# Shaping a minibinder against a MoaD-related domain

A site built largely from small and nonpolar residues offers few charges to pair with. A binder must rely on hydrogen bonds to exposed backbone and on a close fit between side chains. That was the problem posed by this bacterial target, a molybdopterin cofactor biosynthesis MoaD-related C-terminal domain-containing protein.

Target sequence: MCYQSEEVHAIPLWLLREYLKDLGGTADDEHTVVGEGWTAKLIQLRPKEVGSLRVGQVKVAFSGRSEAISQLRTQFHKKTIRAGA

Starting minibinder, 68 residues: SYLVDRLTAALGDPSKSKKDIVKEVVSIFQEYGYDYEVDYGMSDADAVKAYNALKIMAARLNDALNAQ

All structures and binding effects described here were computed, and none was measured. Each trial mutated the best design so far, called the parent, and was compared with it. Target residues are always labelled as such, and all others belong to the binder.

## 1. Asp35 to Gly

Asp35, in a loop, lay against target Gly56 and shared a backbone hydrogen bond with it. Taken alone, the Gly variant was predicted to bind less tightly than the parent. No reliable bound structure emerged. Glycine can make the same backbone bond, so its extra flexibility or missing side chain may have been the cost.

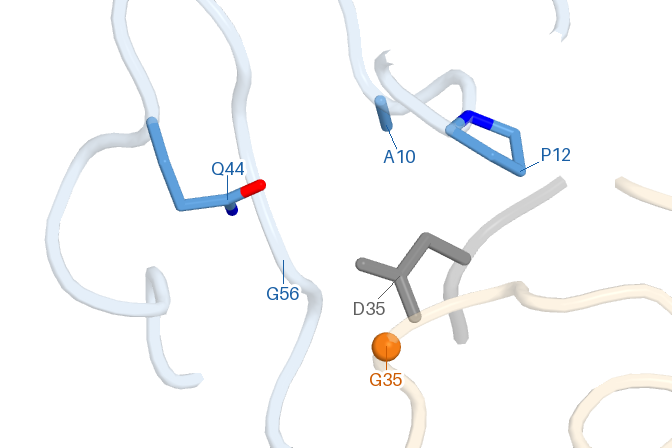
Asp35 to Gly near target Ala10, Pro12 and Gly56, with the old side chain gray, the new one orange and target residues blue. Dashes in these pictures mark polar contacts in a single prediction; a bond that most other predictions lack is treated as absent in the text.

## 2. Leu65 to Ile

Leu65, late in the third helix, only grazed target Arg82. The predicted affinity conferred by Ile exceeded that of the parent, and the mutation was kept. Ile65 made the same glancing contact, so the contacts did not explain the gain.

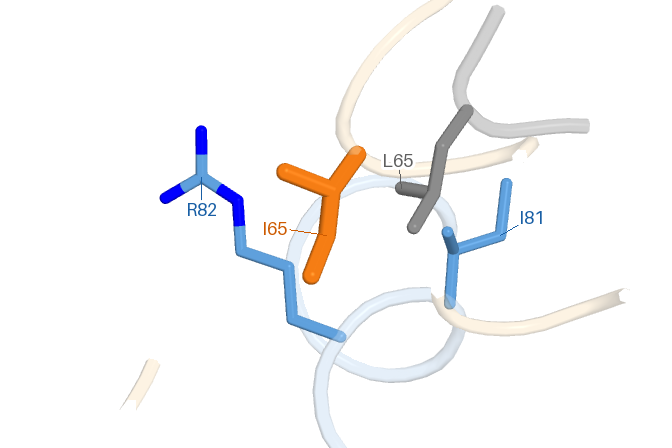
Leu65 to Ile beside target Ile81 and Arg82.

## 3. Tyr36 to Trp and Val38 to Leu

In the binder's strand, Tyr36 rested on target Val55 and hydrogen-bonded to the backbone of target Ala10, while Val38 met target Ser52. The double variant showed poorer predicted binding and could not be placed with confidence. Larger side chains may have crowded the paired strands, though neither mutation was tested alone.

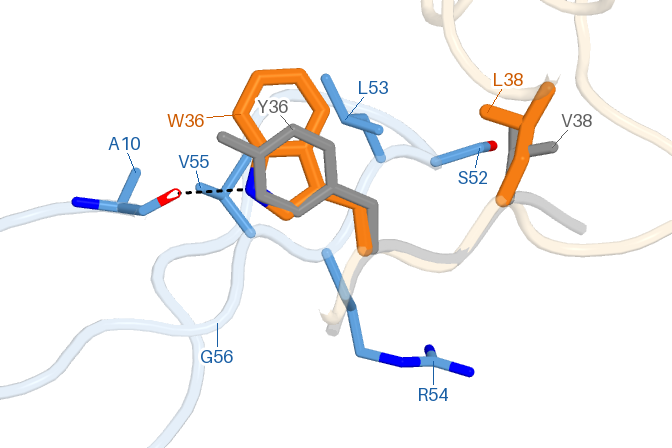
Tyr36 to Trp and Val38 to Leu with target Ala10, Ser52 and Val55.

## 4. Gly33 to Lys

Gly33 sat in a loop, brushing target Pro12 and Trp14. With Lys there, the binder was predicted to grip the target far worse, and its position became uncertain. Glycine allows backbone angles that other residues resist, and the loop leading into the strand may have needed them.

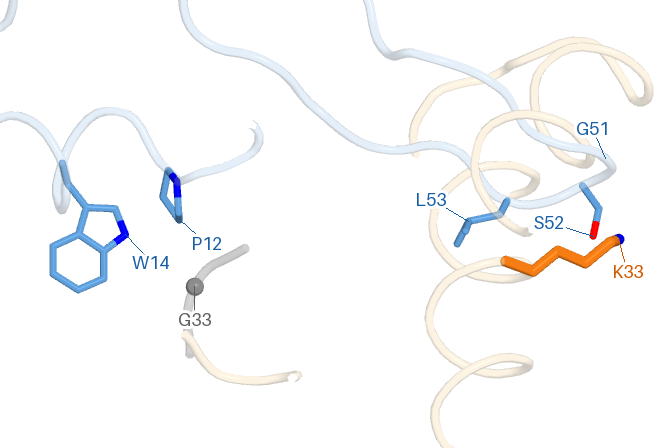
Gly33 to Lys, overlaid on the parent's pose, near target Pro12 and Trp14.

## 5. Tyr32 to Met and Ala53 to Met

Tyr32, in the second helix, lightly touched target Trp14, and Ala53, in the third, sat against target Val50. Together the mutations lowered predicted affinity, leaving no dependable complex to inspect. Either losing the aromatic ring or crowding the space at position 53 could have been responsible.

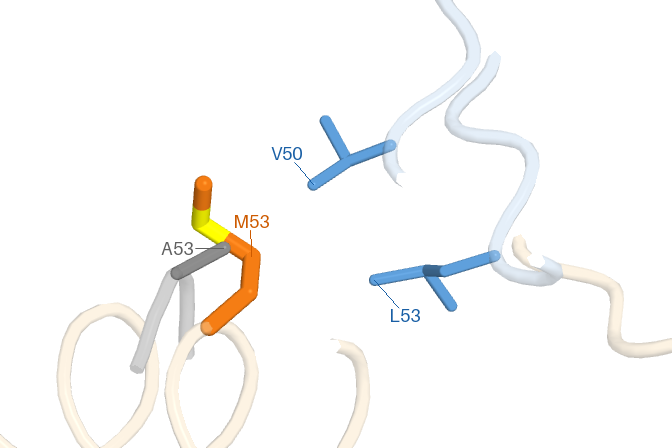
Ala53 to Met beside target Val50 and Leu53.

## 6. Glu37 to Ala

Glu37, in the strand, paired its backbone with that of target Arg54. Where Ala replaced it, computed affinity fell steeply, and no trustworthy binding mode was found. Alanine favors helices and has no polar group to offer a nearby arginine, so it may have supported this pairing poorly.

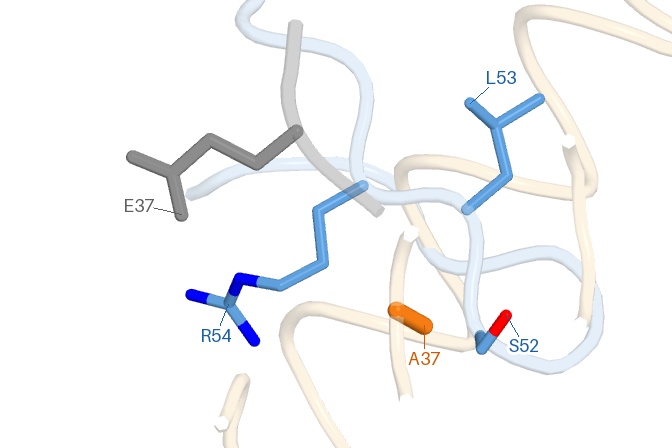
Glu37 to Ala, overlaid on the parent's pose, with target Ser52, Leu53 and Arg54.

## 7. Glu37 to Thr

The same glutamate, bonded through its backbone to target Arg54, was next changed to threonine. This variant was predicted to bind far more tightly and became the parent.

Thr37 kept the backbone bond while its neighbors rearranged. Asp35 gained a backbone bond to target Ala10 and contact with target Ile11, as Tyr36 lost its own bond to target Ala10. Tyr34 left target Pro12 and traded a hydrogen bond to the backbone of target Ala83 for one to that of target Ile81. Threonine branches at its beta carbon, a shape that favors strands, and this may have settled the whole segment.

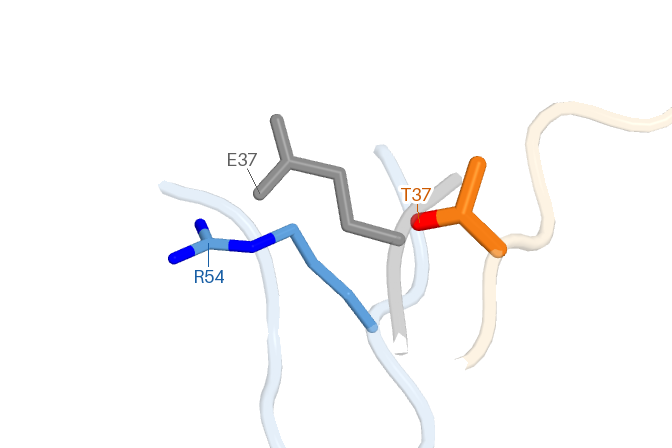
Glu37 to Thr opposite target Arg54.

## 8. Asp35 to Trp and Thr37 to Ser

Asp35 now made backbone bonds with target Ala10 and Gly56 and touched target Ile11 and Pro12, while Thr37 paired with target Arg54. The double variant showed much poorer predicted binding. All those contacts survived, and Trp35 also reached target Gln44 and Val58. The contacts alone did not explain the loss, which this trial could not assign to either mutation.

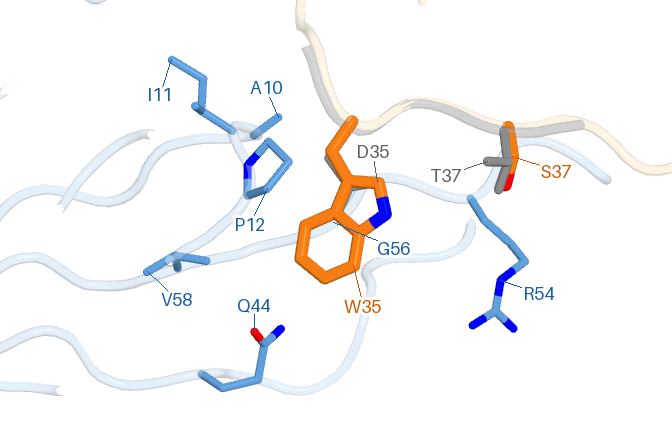
Asp35 to Trp and Thr37 to Ser with target Ala10, Gln44, Arg54, Gly56 and Val58.

## 9. Val26 to Ala and Thr37 to Met

Val26, in the second helix, scarcely reached target Leu53, and Thr37 held the backbone of target Arg54. With both mutations, the modelled binder gripped far worse and had no well-defined placement. Both removed beta branching, and either a less stable strand or looser packing around the helix might have contributed.

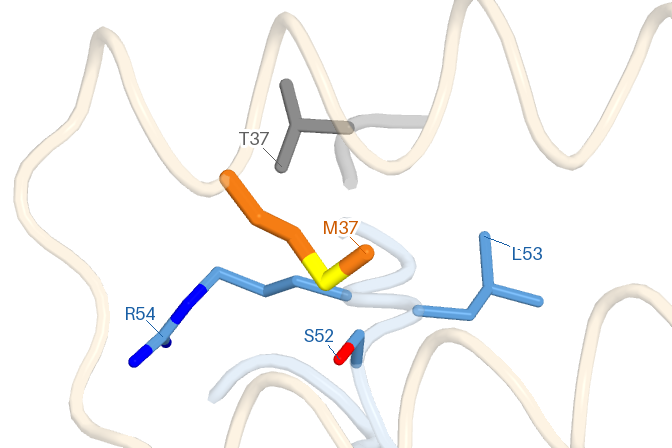
Thr37 to Met, overlaid on the parent's pose, near target Ser52, Leu53 and Arg54.

## 10. Thr37 to Ile

Thr37, across from target Arg54, was exchanged for a nonpolar residue that is also beta-branched. The mutation lowered predicted affinity, although Ile37 retained the backbone bond. Branching alone therefore seemed insufficient, and threonine's smaller size or hydroxyl probably suited the arginine's surroundings better.

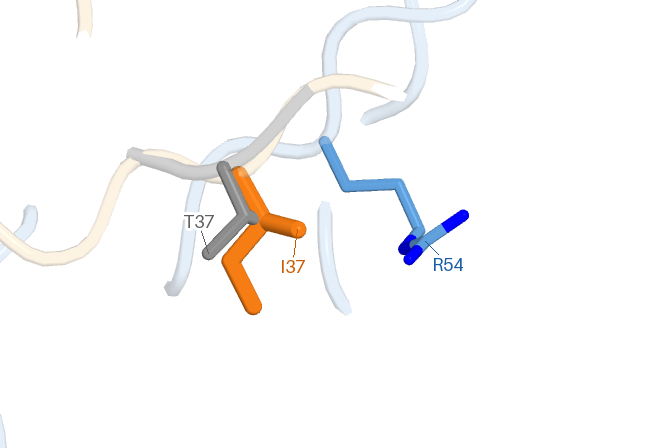
Thr37 to Ile opposite target Arg54.

## 11. Tyr34 to Phe

From its loop, Tyr34 hydrogen-bonded to the backbone of target Thr80 and Ile81. Where Phe took its place, computed affinity dropped sharply, and the complex could not be modelled reliably. Phenylalanine lacks only the hydroxyl, which suggests that this group anchored the loop to the target's helix.

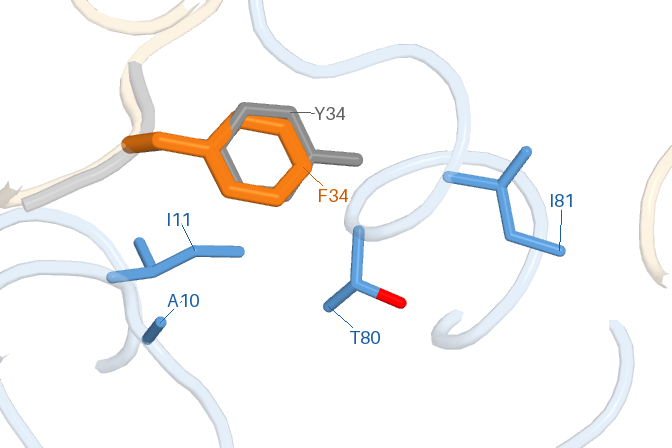
Tyr34 to Phe, overlaid on the parent's pose, with target Ile11, Thr80 and Ile81.

## 12. Asp35 to Trp

Asp35, bridging target Ala10 and Gly56 through its backbone, was this time mutated with Thr37 intact. Taken alone, the Trp variant was expected to bind far less tightly than the parent. It again kept the backbone bonds and added contacts with target Gln44 and Val58. Tryptophan was thus sufficient for a large loss, perhaps through its bulk or the missing charge, and the effect of Ser37 remained unknown.

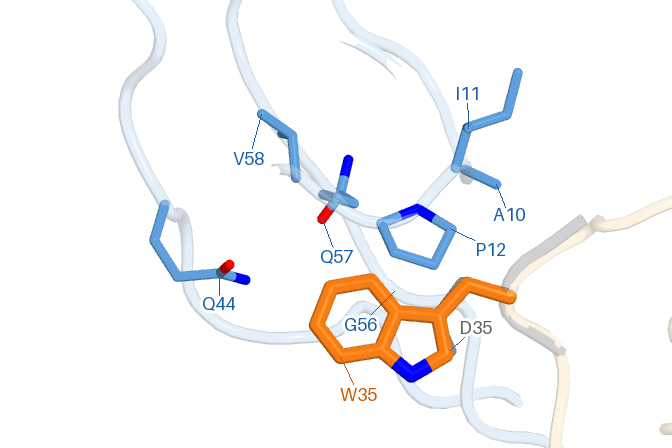
Asp35 to Trp among target Ala10, Pro12, Gln44, Gly56 and Val58.

## 13. Ala53 to Asp

Ala53 presented its methyl group to target Val50. The predicted affinity conferred by Asp trailed far behind that of the parent. Asp53 only skimmed target Val50 and Leu53, and both Asp46 and Lys49 lost their packing against target Gly51. A carboxylate is costly to strip of water beside nonpolar groups, and it probably eased the helix away.

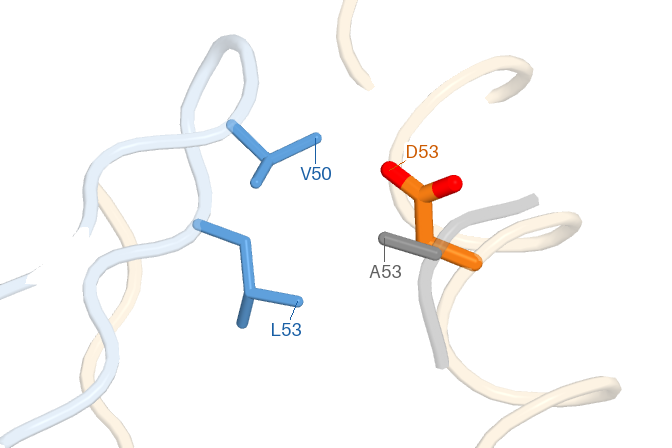
Ala53 to Asp beside target Val50 and Leu53.

## 14. Tyr36 to Ile and Ala50 to Ser

Tyr36 lay against target Ala10 and Val55, while Ala50, in the third helix, hardly met target Val50 and Leu53. The double variant showed better predicted binding, and both mutations were carried forward.

Ile36 stayed on target Val55. Ser50 hydrogen-bonded to the backbone of target Ser52 and pressed against target Leu53, which gained contact with Val38 and lost it with Met57. Tyr34 also picked up target Ile11. A strand-favoring isoleucine and a new hydrogen bond were both plausible benefits, but their shares could not be separated.

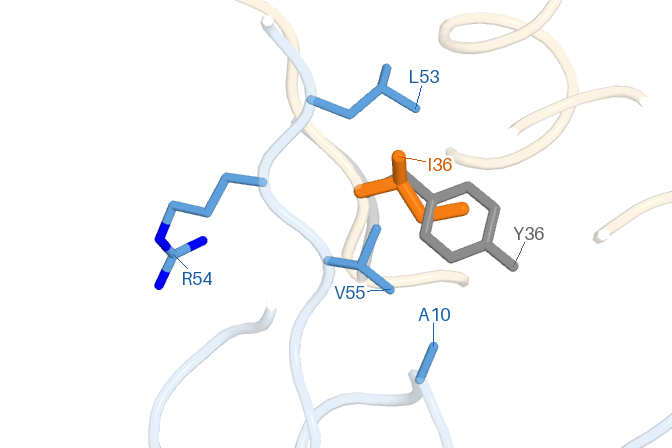
Tyr36 to Ile with target Ala10, Leu53, Arg54 and Val55.

## 15. Lys49 to Asn

Lys49, in the third helix, leaned on target Gly51. With Asn, the binder was predicted to grip about the same, so the parent stayed. Asn49 only brushed target Val50 and Gly51, while Asp46 gained a hydrogen bond to target Ser52. These small changes may have cancelled out.

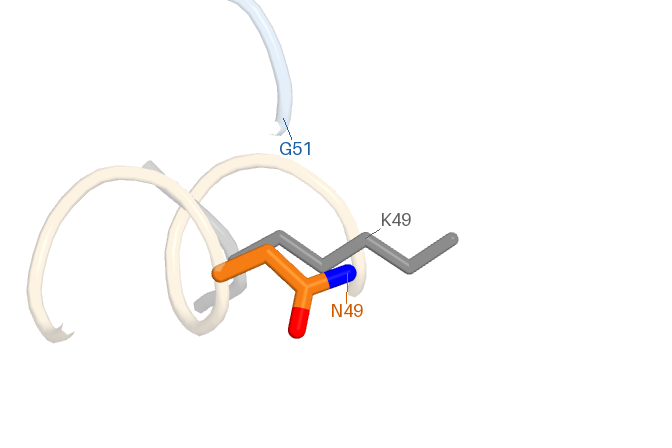
Lys49 to Asn beside target Gly51.

## 16. Asp39 to His

Asp39, just past the strand, shared a backbone bond with target Ser52. Histidine left computed affinity essentially unchanged and was not adopted. His39 kept that bond, rested on the same serine and hydrogen-bonded to target Glu49, but Val38 lost contact with target Leu53. The backbone bond, available to either residue, probably mattered most.

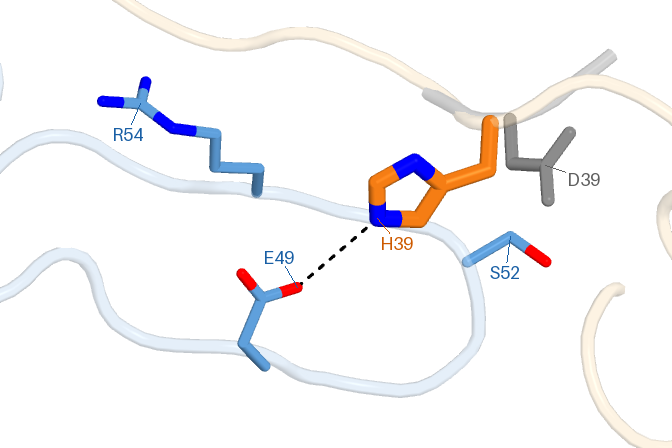
Asp39 to His near target Glu49, Ser52 and Arg54.

## 17. Asp35 to Ile and Thr37 to Trp

In this parent, Asp35 supplemented its two backbone bonds with a salt bridge to target Arg54, the backbone partner of Thr37. Where both mutations were made, predicted affinity fell. The backbone bonds persisted, Ile35 added packing with target Ala10 and Ile11, and Trp37 lay on target Pro47 and Arg54. Losing the salt bridge or the threonine may have outweighed these additions.

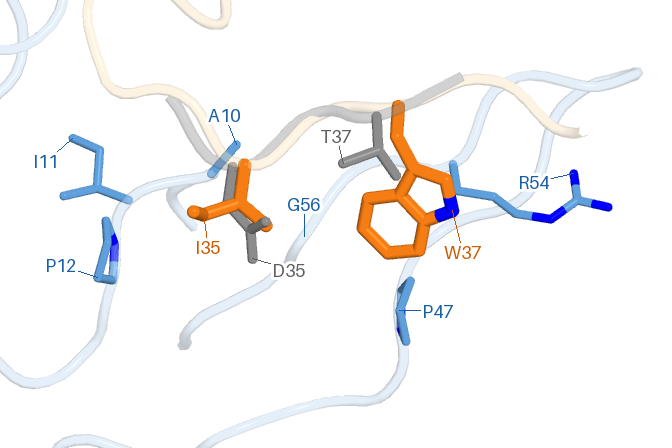
Asp35 to Ile and Thr37 to Trp with target Ala10, Ile11, Pro47 and Arg54.

## 18. Asp46 to Leu

Asp46, early in the third helix, touched target Gly51. Taken alone, the Leu variant was predicted to bind about as tightly as the parent, which was retained. Leu46 made the same contact, suggesting that charge mattered little here.

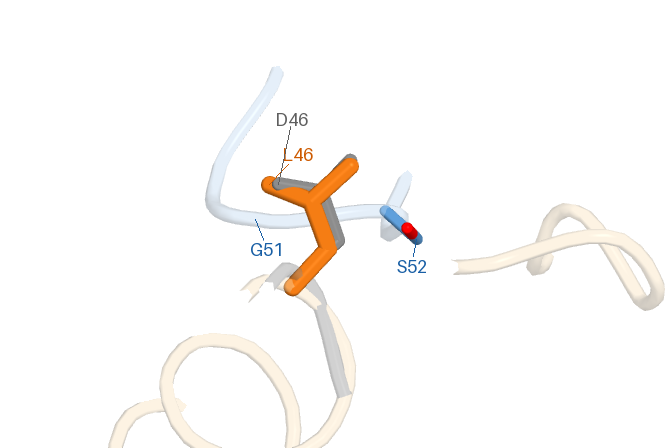
Asp46 to Leu beside target Gly51 and Ser52.

## 19. Lys49 to Ile

Lys49 still rested against target Gly51. The computed affinity conferred by Ile roughly equalled that of the parent, and Lys was kept. Ile49 reached both target Val50 and Gly51, while Tyr34 lost contact with target Ala83. With charged, polar and nonpolar residues faring alike, position 49 appeared tolerant.

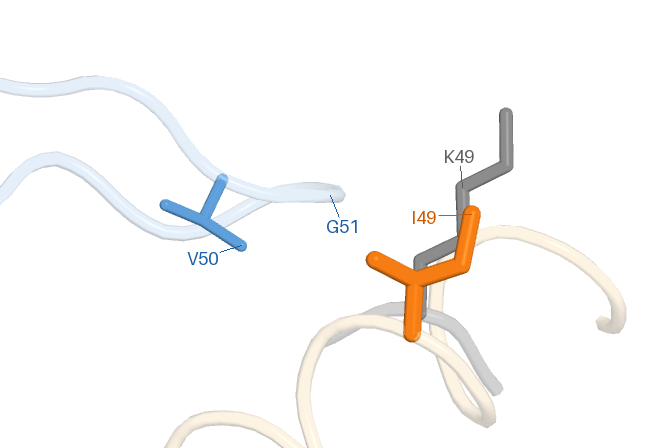
Lys49 to Ile beside target Val50 and Gly51.

## The best design and what the target wants

The best design came from trial 14 and was predicted to bind far better than the start. It carried Tyr36 to Ile, Glu37 to Thr, Ala50 to Ser and Leu65 to Ile.

Final sequence: SYLVDRLTAALGDPSKSKKDIVKEVVSIFQEYGYDITVDYGMSDADAVKSYNALKIMAARLNDAINAQ

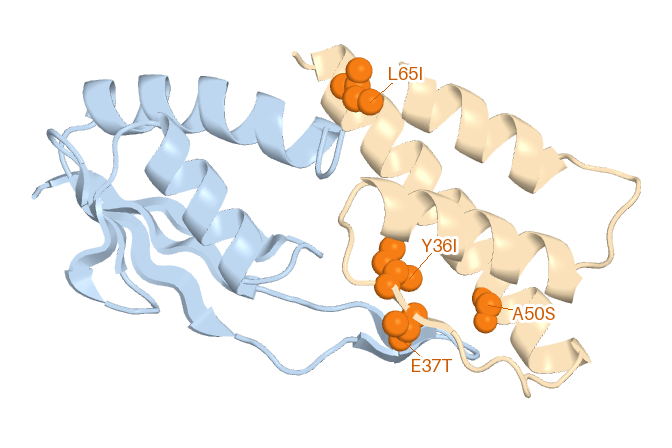
The final complex, with the target pale blue, the binder pale orange and side chains that differ from the start shown as orange spheres.

The predictions favored an interface built on backbone pairing, with Asp35 bonded to target Ala10 and Gly56, Thr37 to target Arg54, and Asp39 to target Ser52. Side chains mattered even where those bonds survived. Position 35 did best with aspartate, which could form a salt bridge to target Arg54, and position 37 with small, polar, branched threonine. The preceding loop favored glycine at 33 and tyrosine at 34, whose hydroxyl reached the backbone of target Thr80.

Compact side chains were favored around that pairing. Ile36 and Met57 covered target Val55, Val38 and Leu54 met target Leu53, and Ala53 fitted against target Val50. Ser50, introduced together with Ile36, bonded to the backbone of target Ser52. Farther along the helix, Leu61 and Ile65 lay on target Ile81. Positions 39, 46 and 49 accepted the alternatives tried.

The predictions argued against removing the Tyr34 hydroxyl, placing an acid at position 53, or loading the strand and its preceding loop with bulkier residues. Several such bulky variants touched more of the target and were still predicted to bind less well.